The target is a DUF7674 domain-containing protein from Bacillota.

Target sequence: MIRFNEFINSMEDFFPETRDTIDIALSESMGEMDTIVIEDIIMPKVISLLRKNEDKEKLTSLFGYFEDVVEQADDYLSDIFAITVLEILGNTEEDLNVAKIYMGRCTAKKQREADIDIGRIID

Starting nanobody, numbered sequentially along its chain: EVQLVESGGGLVQAGGSLRLSCAASGFTVSTYPMYWYRQAPGKEREWVAAIYPGGSTSYADSVKGRFTISRDNSKNTVYLQMNSLKPEDTAVYYCNVRLLPDGSGLTDYWGQGTQVTVSS

Here is the predicted structure of the unmutated complex.
Amino acid sequence: MIRFNEFINSMEDFFPETRDTIDIALSESMGEMDTIVIEDIIMPKVISLLRKNEDKEKLTSLFGYFEDVVEQADDYLSDIFAITVLEILGNTEEDLNVAKIYMGRCTAKKQREADIDIGRIID
Amino acid sequence: EVQLVESGGGLVQAGGSLRLSCAASGFTVSTYPMYWYRQAPGKEREWVAAIYPGGSTSYADSVKGRFTISRDNSKNTVYLQMNSLKPEDTAVYYCNVRLLPDGSGLTDYWGQGTQVTVSS
Repeated sequence: MIRFNEFINSMEDFFPETRDTIDIALSESMGEMDTIVIEDIIMPKVISLLRKNEDKEKLTSLFGYFEDVVEQADDYLSDIFAITVLEILGNTEEDLNVAKIYMGRCTAKKQREADIDIGRIID
Repeated sequence: EVQLVESGGGLVQAGGSLRLSCAASGFTVSTYPMYWYRQAPGKEREWVAAIYPGGSTSYADSVKGRFTISRDNSKNTVYLQMNSLKPEDTAVYYCNVRLLPDGSGLTDYWGQGTQVTVSS
């Protein structure tokens, strides 16, 4: 399972300039800053990468990691990821269309695997 | 072009250790997340470990504390050090990377796998 703290550390590795600001915000809170650091500090960096659409290796790596999160996150991180990262990626059609270039089928594969595991779909 | 070649599997007694290698070509292992998966007979392939470009790692709960993923960038190779092996670790182990080939979307690339058999 990928957990919230692991997710934050990975995003700080992708965007090292955010590390000190995020770490301070989280150390001063009891969880109320969890969504805010993603929405206000991390996601502006992600959207900036998408709008430039120049660093294809970093975008490939980042969306490769997002597929890990979709597949391997615990319930807490899964819920947070959906209401922050996925919500913001969908805010504008233009940003989402660029993001879709880099999105793999890991989310669709995971959704299909989950449906098979609970007996909703027969292969 | 893109190739992943696993090696280092074998037969080992419970409590023993093995080190798997994944030699990569056609891309640079430090640029993309690299993964180990495993598949036991009759079961679905399951994620085991990941190493990310910044050097951070993640593990399945079943192997955390026993397995260590690492890489050697000069050899373009990823490793899985497996300690305290248990019979339930018996599986074919696969190396994996996700790349974005031109016009094809984010695509999984797999090695051929290496068999690990842990006897009691």

All structures and binding changes here are computed rather than measured, and reflect how well each variant's predicted interface holds together.

## Variant 1: Pro33Asn + Tyr59His + Leu100Pro

Under the Pro33Asn + Tyr59His + Leu100Pro variant, interaction with the target is predicted to be favoured. In CDR1, Pro33 only rests against the target's Ser61, whereas Asn33 also uses its amide to hydrogen-bond to that residue's backbone. In CDR2, His59 grazes the target's Met1, as the tyrosine did. In CDR3, Pro100 keeps the leucine's contact with the target's Thr60 but gives up Ile101 and Tyr102. Nearby, the binder's Pro53 settles against Ser61 and its Leu106 leaves Met103.

The new hydrogen bond is a plausible benefit, but this comparison cannot divide the credit. All three replacements enter the working design.

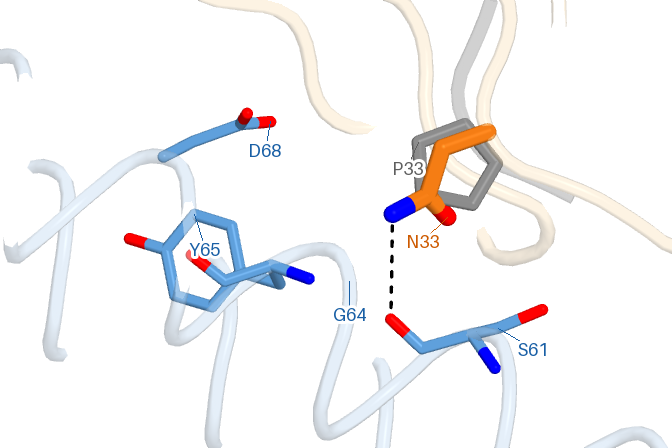
Pro33Asn beside the target's Ser61, Gly64, Tyr65 and Asp68, with the old side chain gray, the new one orange and the target's residues blue. Here and below, any dashes link polar atoms that lie close in one sampled model; the discussion ignores those that don't recur across predictions.

## Variant 2: Pro100Leu

There is reason to expect that Pro100Leu makes binding to the target much weaker. The restored leucine reaches the target's Ile101 and Tyr102 but misses Thr60, which the proline touches. A nonpolar side chain should suit those two neighbours, so the contacts hardly explain so large a loss. Proline's constraint on the loop may matter in this particular background, and it stays.

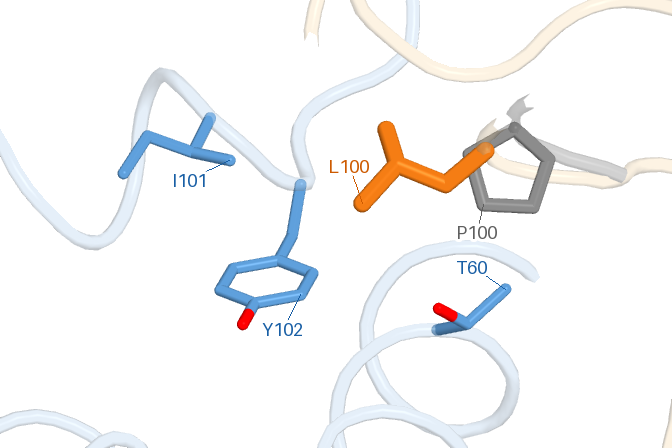
Pro100Leu with the target's Thr60, Ile101 and Tyr102.

## Variant 3: Ser56Phe

One would expect the Ser56Phe variant, compared with the working design, to bind the target more tightly. Ser56, in CDR2, makes a hydrogen bond to the target's Ser10. Phe56 instead lies against Ser10, Asp13, Phe14 and Tyr65. Two of these are aromatic, and covering them with a flat, nonpolar ring probably repays the lost bond.

The rest of the interface adjusts. The binder's Asn33 gains another hydrogen bond to Ser61, Ser58 gains one to Glu6, and Arg98 packs against Glu67. Meanwhile Thr31 loses its backbone bond to the target's Ser61, Lys64 loses its salt bridge to Glu6, and Pro100 eases away from Thr60. Phe56 is carried forward.

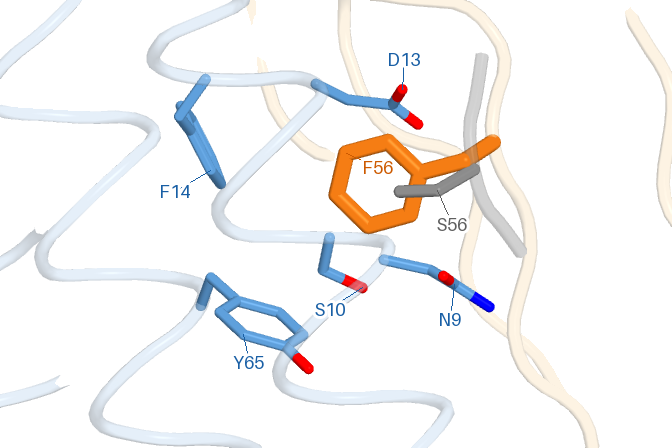
Ser56Phe among the target's Ser10, Asp13, Phe14 and Tyr65.

## Variant 4: Tyr52Ile + Ser58Leu + Leu99Phe

Applied to the working design, Tyr52Ile + Ser58Leu + Leu99Phe is predicted to disfavour binding strongly. No reliable placement on the target emerges, so only the old contacts can guide us. In CDR2, Tyr52 packs against the target's Tyr65 and hydrogen-bonds to Asp68, while Ser58 hydrogen-bonds to Glu6. Leu99, in CDR3, only brushes Thr60. Removing two hydroxyls that pair with acidic groups is a likely cost, though the replacements cannot be judged separately. None is kept.

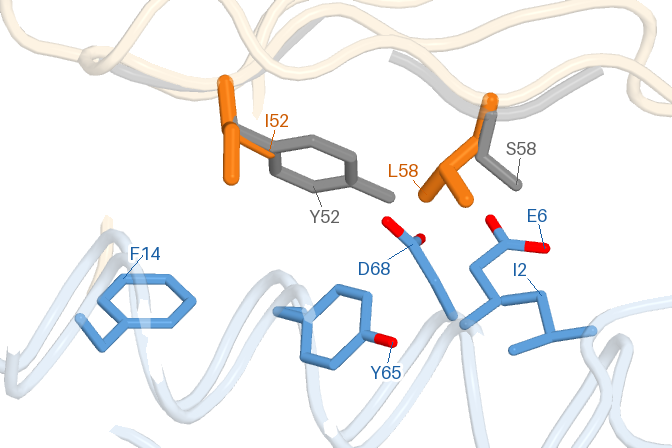
Tyr52Ile and Ser58Leu laid onto the earlier pose, near the target's Glu6, Tyr65 and Asp68.

## Variant 5: Pro100Leu + Ser104Val

The Pro100Leu + Ser104Val variant, set against the working design, is a stronger predicted binder of the target. Pro100 by now scarcely reaches the target's Thr60, whereas Leu100 spans Thr60, Ile101 and Tyr102, taking over the last two from the binder's Pro101. Position 104, also in CDR3, makes no lasting contact as either serine or valine.

Compare variant 2, where the same leucine misses Thr60 and fares much worse. Phe56 and Val104 are now both present, and either might change how the loop sits. A replacement evidently has to be judged in its background. Both Leu100 and Val104 join the working design.

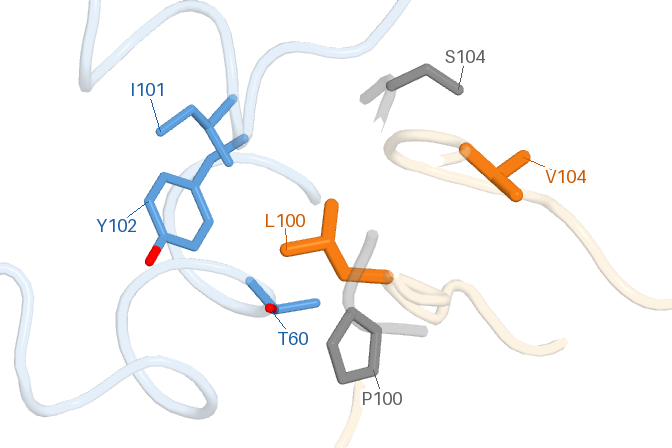
Pro100Leu and Ser104Val, with the target's Thr60, Ile101 and Tyr102.

## Variant 6: Leu106Tyr

Under the Leu106Tyr variant, the modelled interaction with the target is disfavoured. At this CDR3 position, both side chains rest on the target's Met103 and Gly104. The losses lie elsewhere in the loop: Arg98 gives up its hydrogen bond to the backbone of the target's Gly64 and its packing on Glu67, and Leu100 leaves Thr60. The bulkier ring may displace its neighbours without gaining a partner of its own. Leu106 stays.

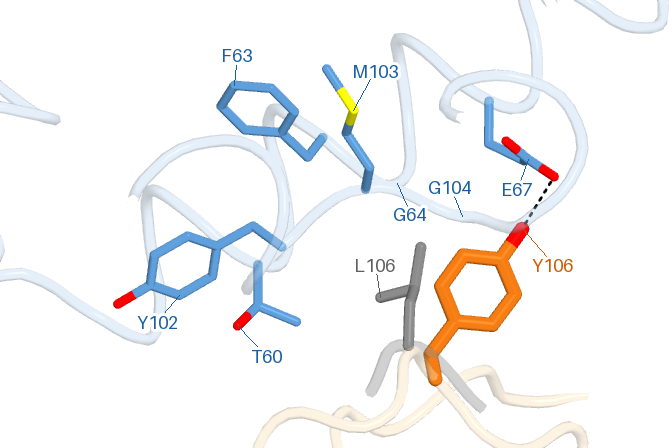
Leu106Tyr near the target's Glu67, Met103 and Gly104.

## Variant 7: Thr31Tyr + Phe56Pro

There is reason to expect that Thr31Tyr + Phe56Pro makes binding weaker. In CDR1, Tyr31 leans on the target's Glu57 just as the threonine does. Pro56, however, touches only Asp13, abandoning the phenylalanine's contacts with Ser10, Phe14 and Tyr65. Uncovering that aromatic patch is the likelier cause, although an effect of Tyr31 cannot be excluded. Neither replacement is adopted.

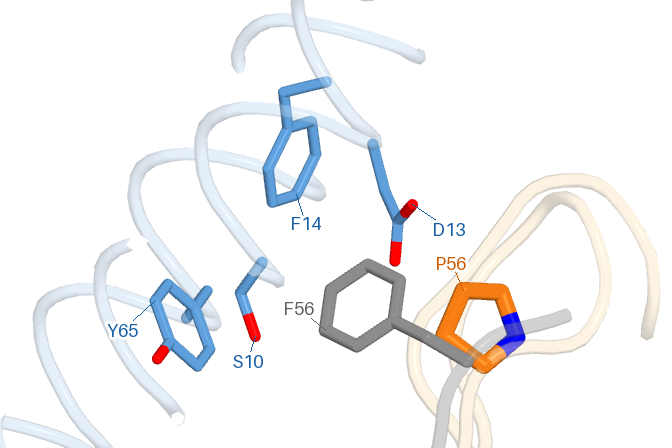
Phe56Pro with the target's Ser10, Asp13, Phe14 and Tyr65.

## Variant 8: Asn33Tyr + Phe56Tyr + Leu99Arg

One would expect the Asn33Tyr + Phe56Tyr + Leu99Arg variant to bind far more weakly than the working design. The prediction settles on no trustworthy complex. Asn33 fits closely against the target's Ser61, where a tyrosine may be too large to reproduce its hydrogen bonds. Tyr56 adds a hydroxyl to the ring that covers the target's Phe14 and Tyr65, and Arg99 introduces charge at a marginal contact. Any of these could contribute, and all are dropped.

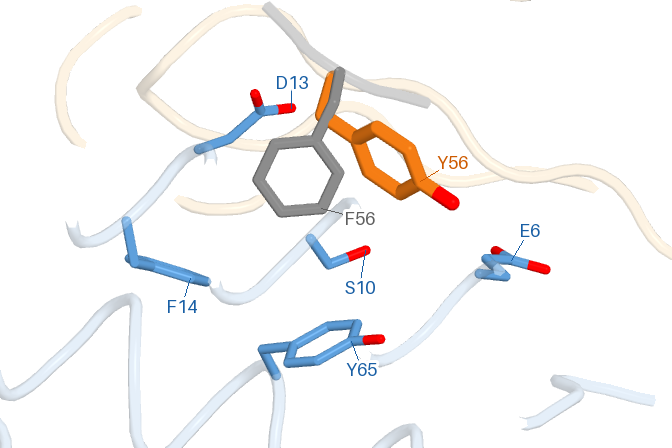
Phe56Tyr laid onto the earlier pose, beside the target's Ser10, Asp13, Phe14 and Tyr65.

## Variant 9: Leu100Lys

Applied to the working design, Leu100Lys heavily disfavours predicted binding. The lysine still lies along the target's Ile101 and Tyr102, but it loses Thr60 and forms no salt bridge. The binder's Arg98 also loses its contacts with Gly64 and Glu67. An unpaired charge probably sits poorly on this largely nonpolar surface, and the disturbance seems to spread along CDR3. Leu100 is retained.

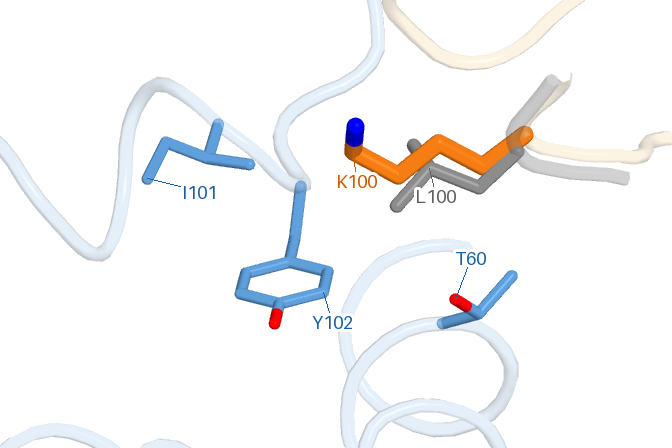
Leu100Lys with the target's Thr60, Ile101 and Tyr102.

## Variant 10: Asn33Gln + Phe56Ile + Leu106Ser

The Asn33Gln + Phe56Ile + Leu106Ser variant is predicted to be a much weaker binder than the working design. Its position on the target is too uncertain to read new contacts. Glutamine lengthens the amide that pairs with the target's Ser61, isoleucine removes the ring from Phe14 and Tyr65, and serine offers little to pack against Met103 and Gly104. Three contact sites change at once, so none can be singled out. The working design is unchanged.

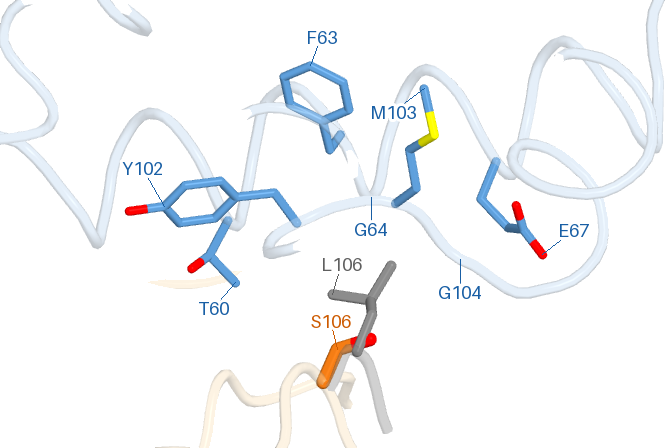
Leu106Ser laid onto the earlier pose, near the target's Met103 and Gly104.

## Variant 11: Tyr32Lys + Tyr35His

Under the Tyr32Lys + Tyr35His variant, the predicted interaction is essentially unaffected. Both positions are in CDR1. Lys32 trades the tyrosine's packing on the target's Thr60 for a salt bridge to Glu57, and the binder's Thr31 gains a hydrogen bond to that same glutamate. His35 preserves the hydrogen bond to the target's Asp68 but loses the packing there. Polar gains may roughly offset packing losses. With no clear advantage, both tyrosines stay.

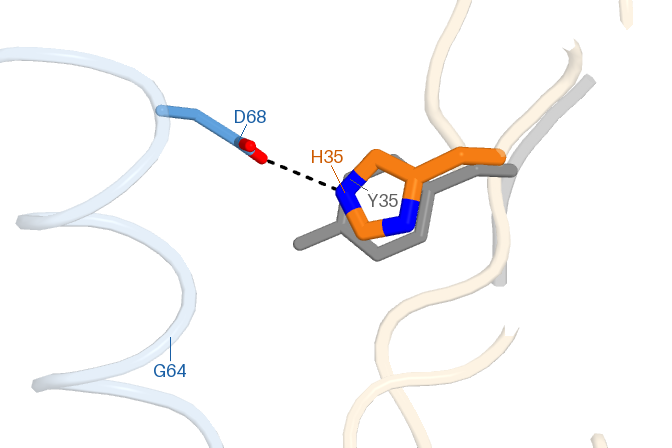
Tyr35His beside the target's Gly64 and Asp68.

## Variant 12: Pro53Thr + Arg98Ser + Leu100Trp

There is reason to expect that Pro53Thr + Arg98Ser + Leu100Trp makes binding much weaker. No dependable binding arrangement is found. Arg98 normally forms salt bridges with the target's Asp68 and Glu71, packs on Glu67 and hydrogen-bonds to the Gly64 backbone. Serine has neither the reach nor the charge for that role, making it a natural suspect. However, the variant also alters Pro53, which rests on the target's Ser61, and puts a much larger side chain at position 100, so the blame is not isolated. None of the three is carried forward.

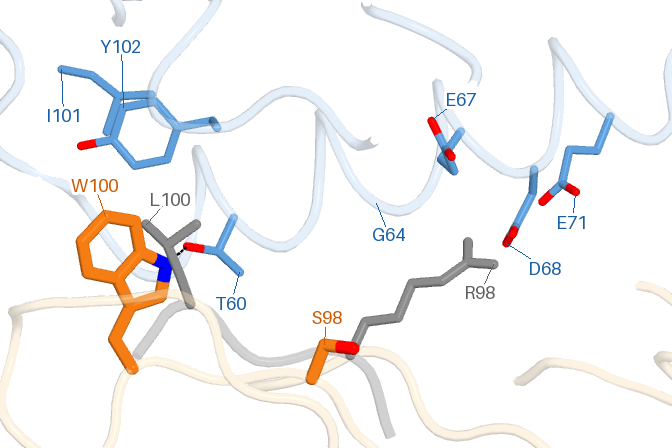
Leu100Trp and Arg98Ser with the target's Thr60, Gly64, Glu67, Asp68, Glu71, Ile101 and Tyr102.

## Variant 13: Thr31His

One would expect the Thr31His variant to bind about as tightly as the working design. His31 keeps the packing against the target's Glu57 and adds a hydrogen bond to it, and the binder's Tyr32 forms another. These bonds bring no evident benefit, perhaps because water already satisfies the glutamate well. As in variant 11, more polar contact with Glu57 does not add up to a gain. Thr31 remains.

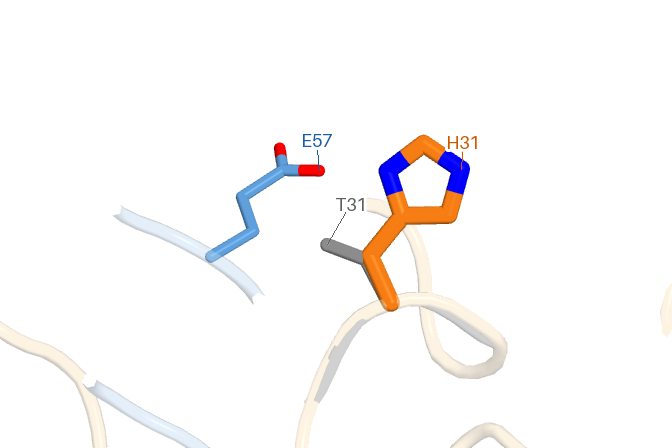
Thr31His beside the target's Glu57.

## Variant 14: Phe56Ser + Leu100Pro

Applied to the working design, Phe56Ser + Leu100Pro is expected to disfavour binding sharply. Ser56 touches and hydrogen-bonds to the target's Ser10 and Asp13, the latter through backbone, but reaches neither Phe14 nor Tyr65. Pro100 holds only Thr60. The binder's Pro53 picks up Phe14, Thr31 regains its backbone bond to Ser61, and Lys64 pairs again with Glu6. Against that, Asn33 loses one bond to Ser61, and Arg98 lets go of Gly64 and Glu67.

The added polar contacts apparently cannot make up for thinner packing at two sites. This variant is also the design from variant 1 plus Val104, which suggests that the valine cannot sustain the later gains alone. Phe56 and Leu100 stay.

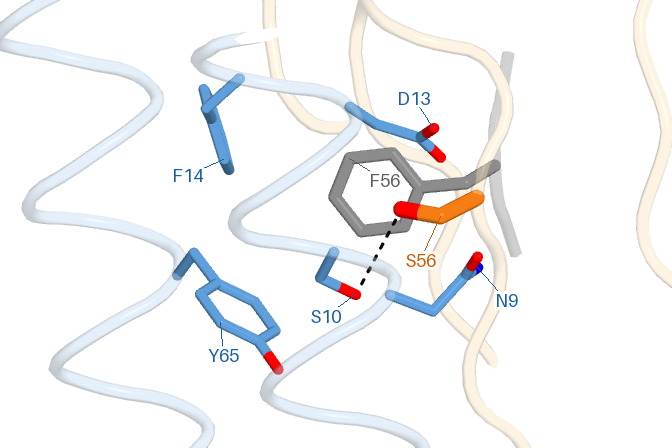
Phe56Ser among the target's Ser10, Asp13, Phe14 and Tyr65.

## Variant 15: Leu100Arg

The Leu100Arg variant, set against the working design, is a far weaker binder in the prediction. Arg100 hydrogen-bonds to the backbone of the target's Ile101 and packs on Tyr102, but no longer packs on Ile101 or Thr60. The binder's Tyr32 also leaves Thr60, and Arg98 again loses Gly64 and Glu67. New hydrogen bonds from Thr31 to the target's Ser61 and from Lys64 to Met1 do not compensate. Together with the lysine result, this suggests that a long, positive side chain is ill suited here. The leucine is kept.

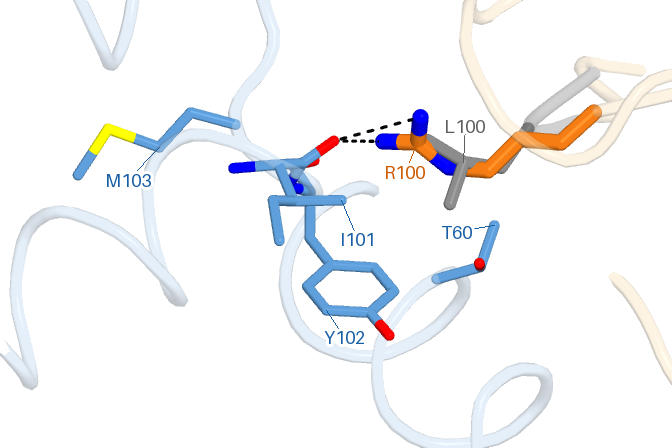
Leu100Arg with the target's Thr60, Ile101, Tyr102 and Met103.

## Variant 16: Phe56Asn

Under the Phe56Asn variant, interaction with the target is expected to be disfavoured. Asn56 hydrogen-bonds to the target's Ser10 but loses all of the ring's packing, while the binder's Thr31 recovers its backbone bond to Ser61. This single replacement supports the reading of variant 3: covering the patch around Phe14 and Tyr65 appears to be worth more than a hydrogen bond at its edge. Phe56 remains.

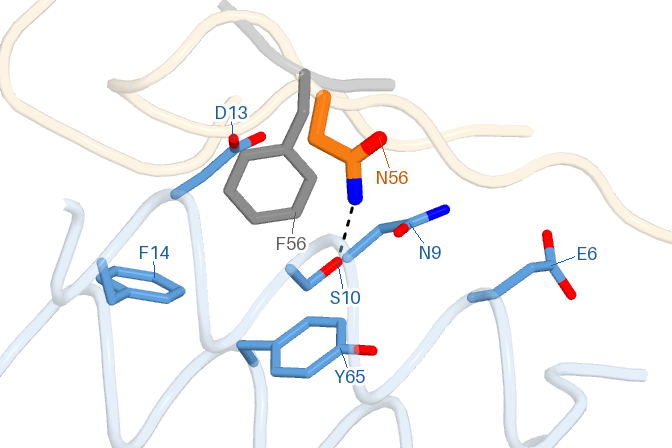
Phe56Asn near the target's Ser10, Asp13, Phe14 and Tyr65.

## Variant 17: Asn33His + Leu100His + Leu106Gln

There is reason to expect that Asn33His + Leu100His + Leu106Gln makes binding far weaker. The modelled nanobody finds no well-defined seat on the target. Histidine changes the shape of the group that bonds to the target's Ser61, and both CDR3 leucines, which cover Thr60 and the stretch from Ile101 to Gly104, become polar. Losing that nonpolar cover is a reasonable explanation, though the individual effects are unresolved. All three are set aside.

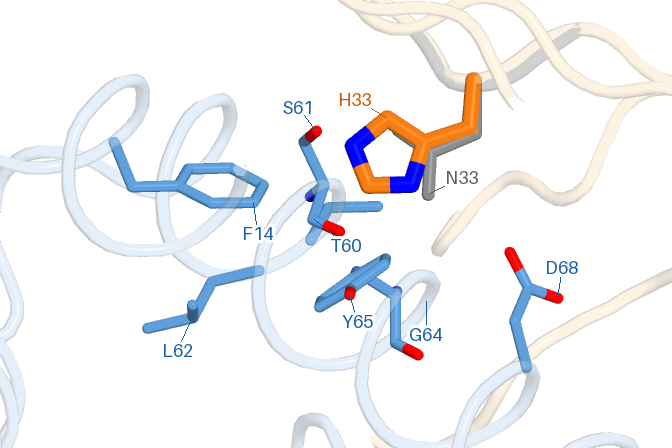
Asn33His laid onto the earlier pose, near the target's Ser61, Gly64, Tyr65 and Asp68.

## Variant 18: Thr31Asp + Tyr52Phe + Leu106Arg

One would expect the Thr31Asp + Tyr52Phe + Leu106Arg variant to bind much more weakly than the working design. Again the complex is too uncertain to interpret. In the earlier arrangement, Asp31 would bring a negative charge beside the target's Glu57, Phe52 would lack the hydroxyl that bonds to Asp68, and Arg106 would put a charge against Met103. Each is a possible liability, and none is kept.

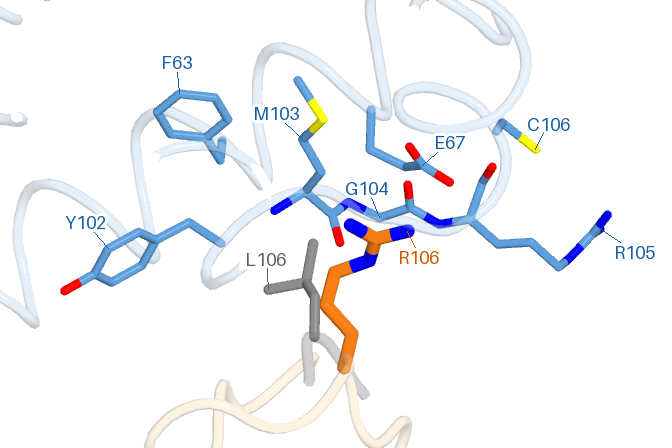
Leu106Arg laid onto the earlier pose, near the target's Glu67, Met103 and Gly104.

## The resulting design

The best design overall is the one reached in variant 5. It differs from the start by Pro33Asn + Ser56Phe + Tyr59His + Ser104Val, with position 100 back at leucine. Its interface is modelled with confidence, and its predicted binding is far better than that of the starting nanobody.

Final sequence: EVQLVESGGGLVQAGGSLRLSCAASGFTVSTYNMYWYRQAPGKEREWVAAIYPGGFTSHADSVKGRFTISRDNSKNTVYLQMNSLKPEDTAVYYCNVRLLPDGVGLTDYWGQGTQVTVSS

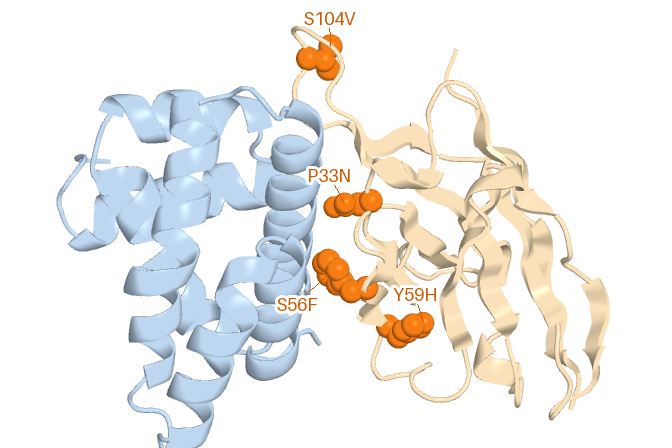
The whole final complex, with the target pale blue, the binder pale orange and the side chains that differ from the start as orange spheres.

## What the target wants from a binder

The predictions favour nonpolar packing at two sites. The binder's position 56 does best with phenylalanine over the target's Phe14 and Tyr65, and small polar residues there fare worse. In the final background, position 100 favours a leucine spanning the target's Thr60, Ile101 and Tyr102, while lysine and arginine are best avoided. Next to it, position 106 prefers leucine to the bulkier tyrosine against Met103 and Gly104.

Between these sites, the favoured designs meet the target with polar groups. The binder's Arg98 pairs with the target's Asp68 and Glu71, Tyr35 and Tyr52 hydrogen-bond to Asp68, and the compact Asn33 bonds to Ser61. These are sensible to preserve, although none is tested alone, and histidine at 35 is tolerated alongside Lys32. Arg98's contacts with Gly64 and Glu67 deserve watching, since they vanish in several variants with weaker predicted binding.

At the margins, the binder's Trp47 rests on the target's Gln72, Ser58 bonds to Glu6 and Asp61 pairs with Arg3, but their individual worth is unknown, as is that of His59 and Val104. Extra polar contacts with the target's Glu57 bring no predicted gain. Above all, the predictions favour keeping both packed sites intact over exchanging them for more hydrogen bonds.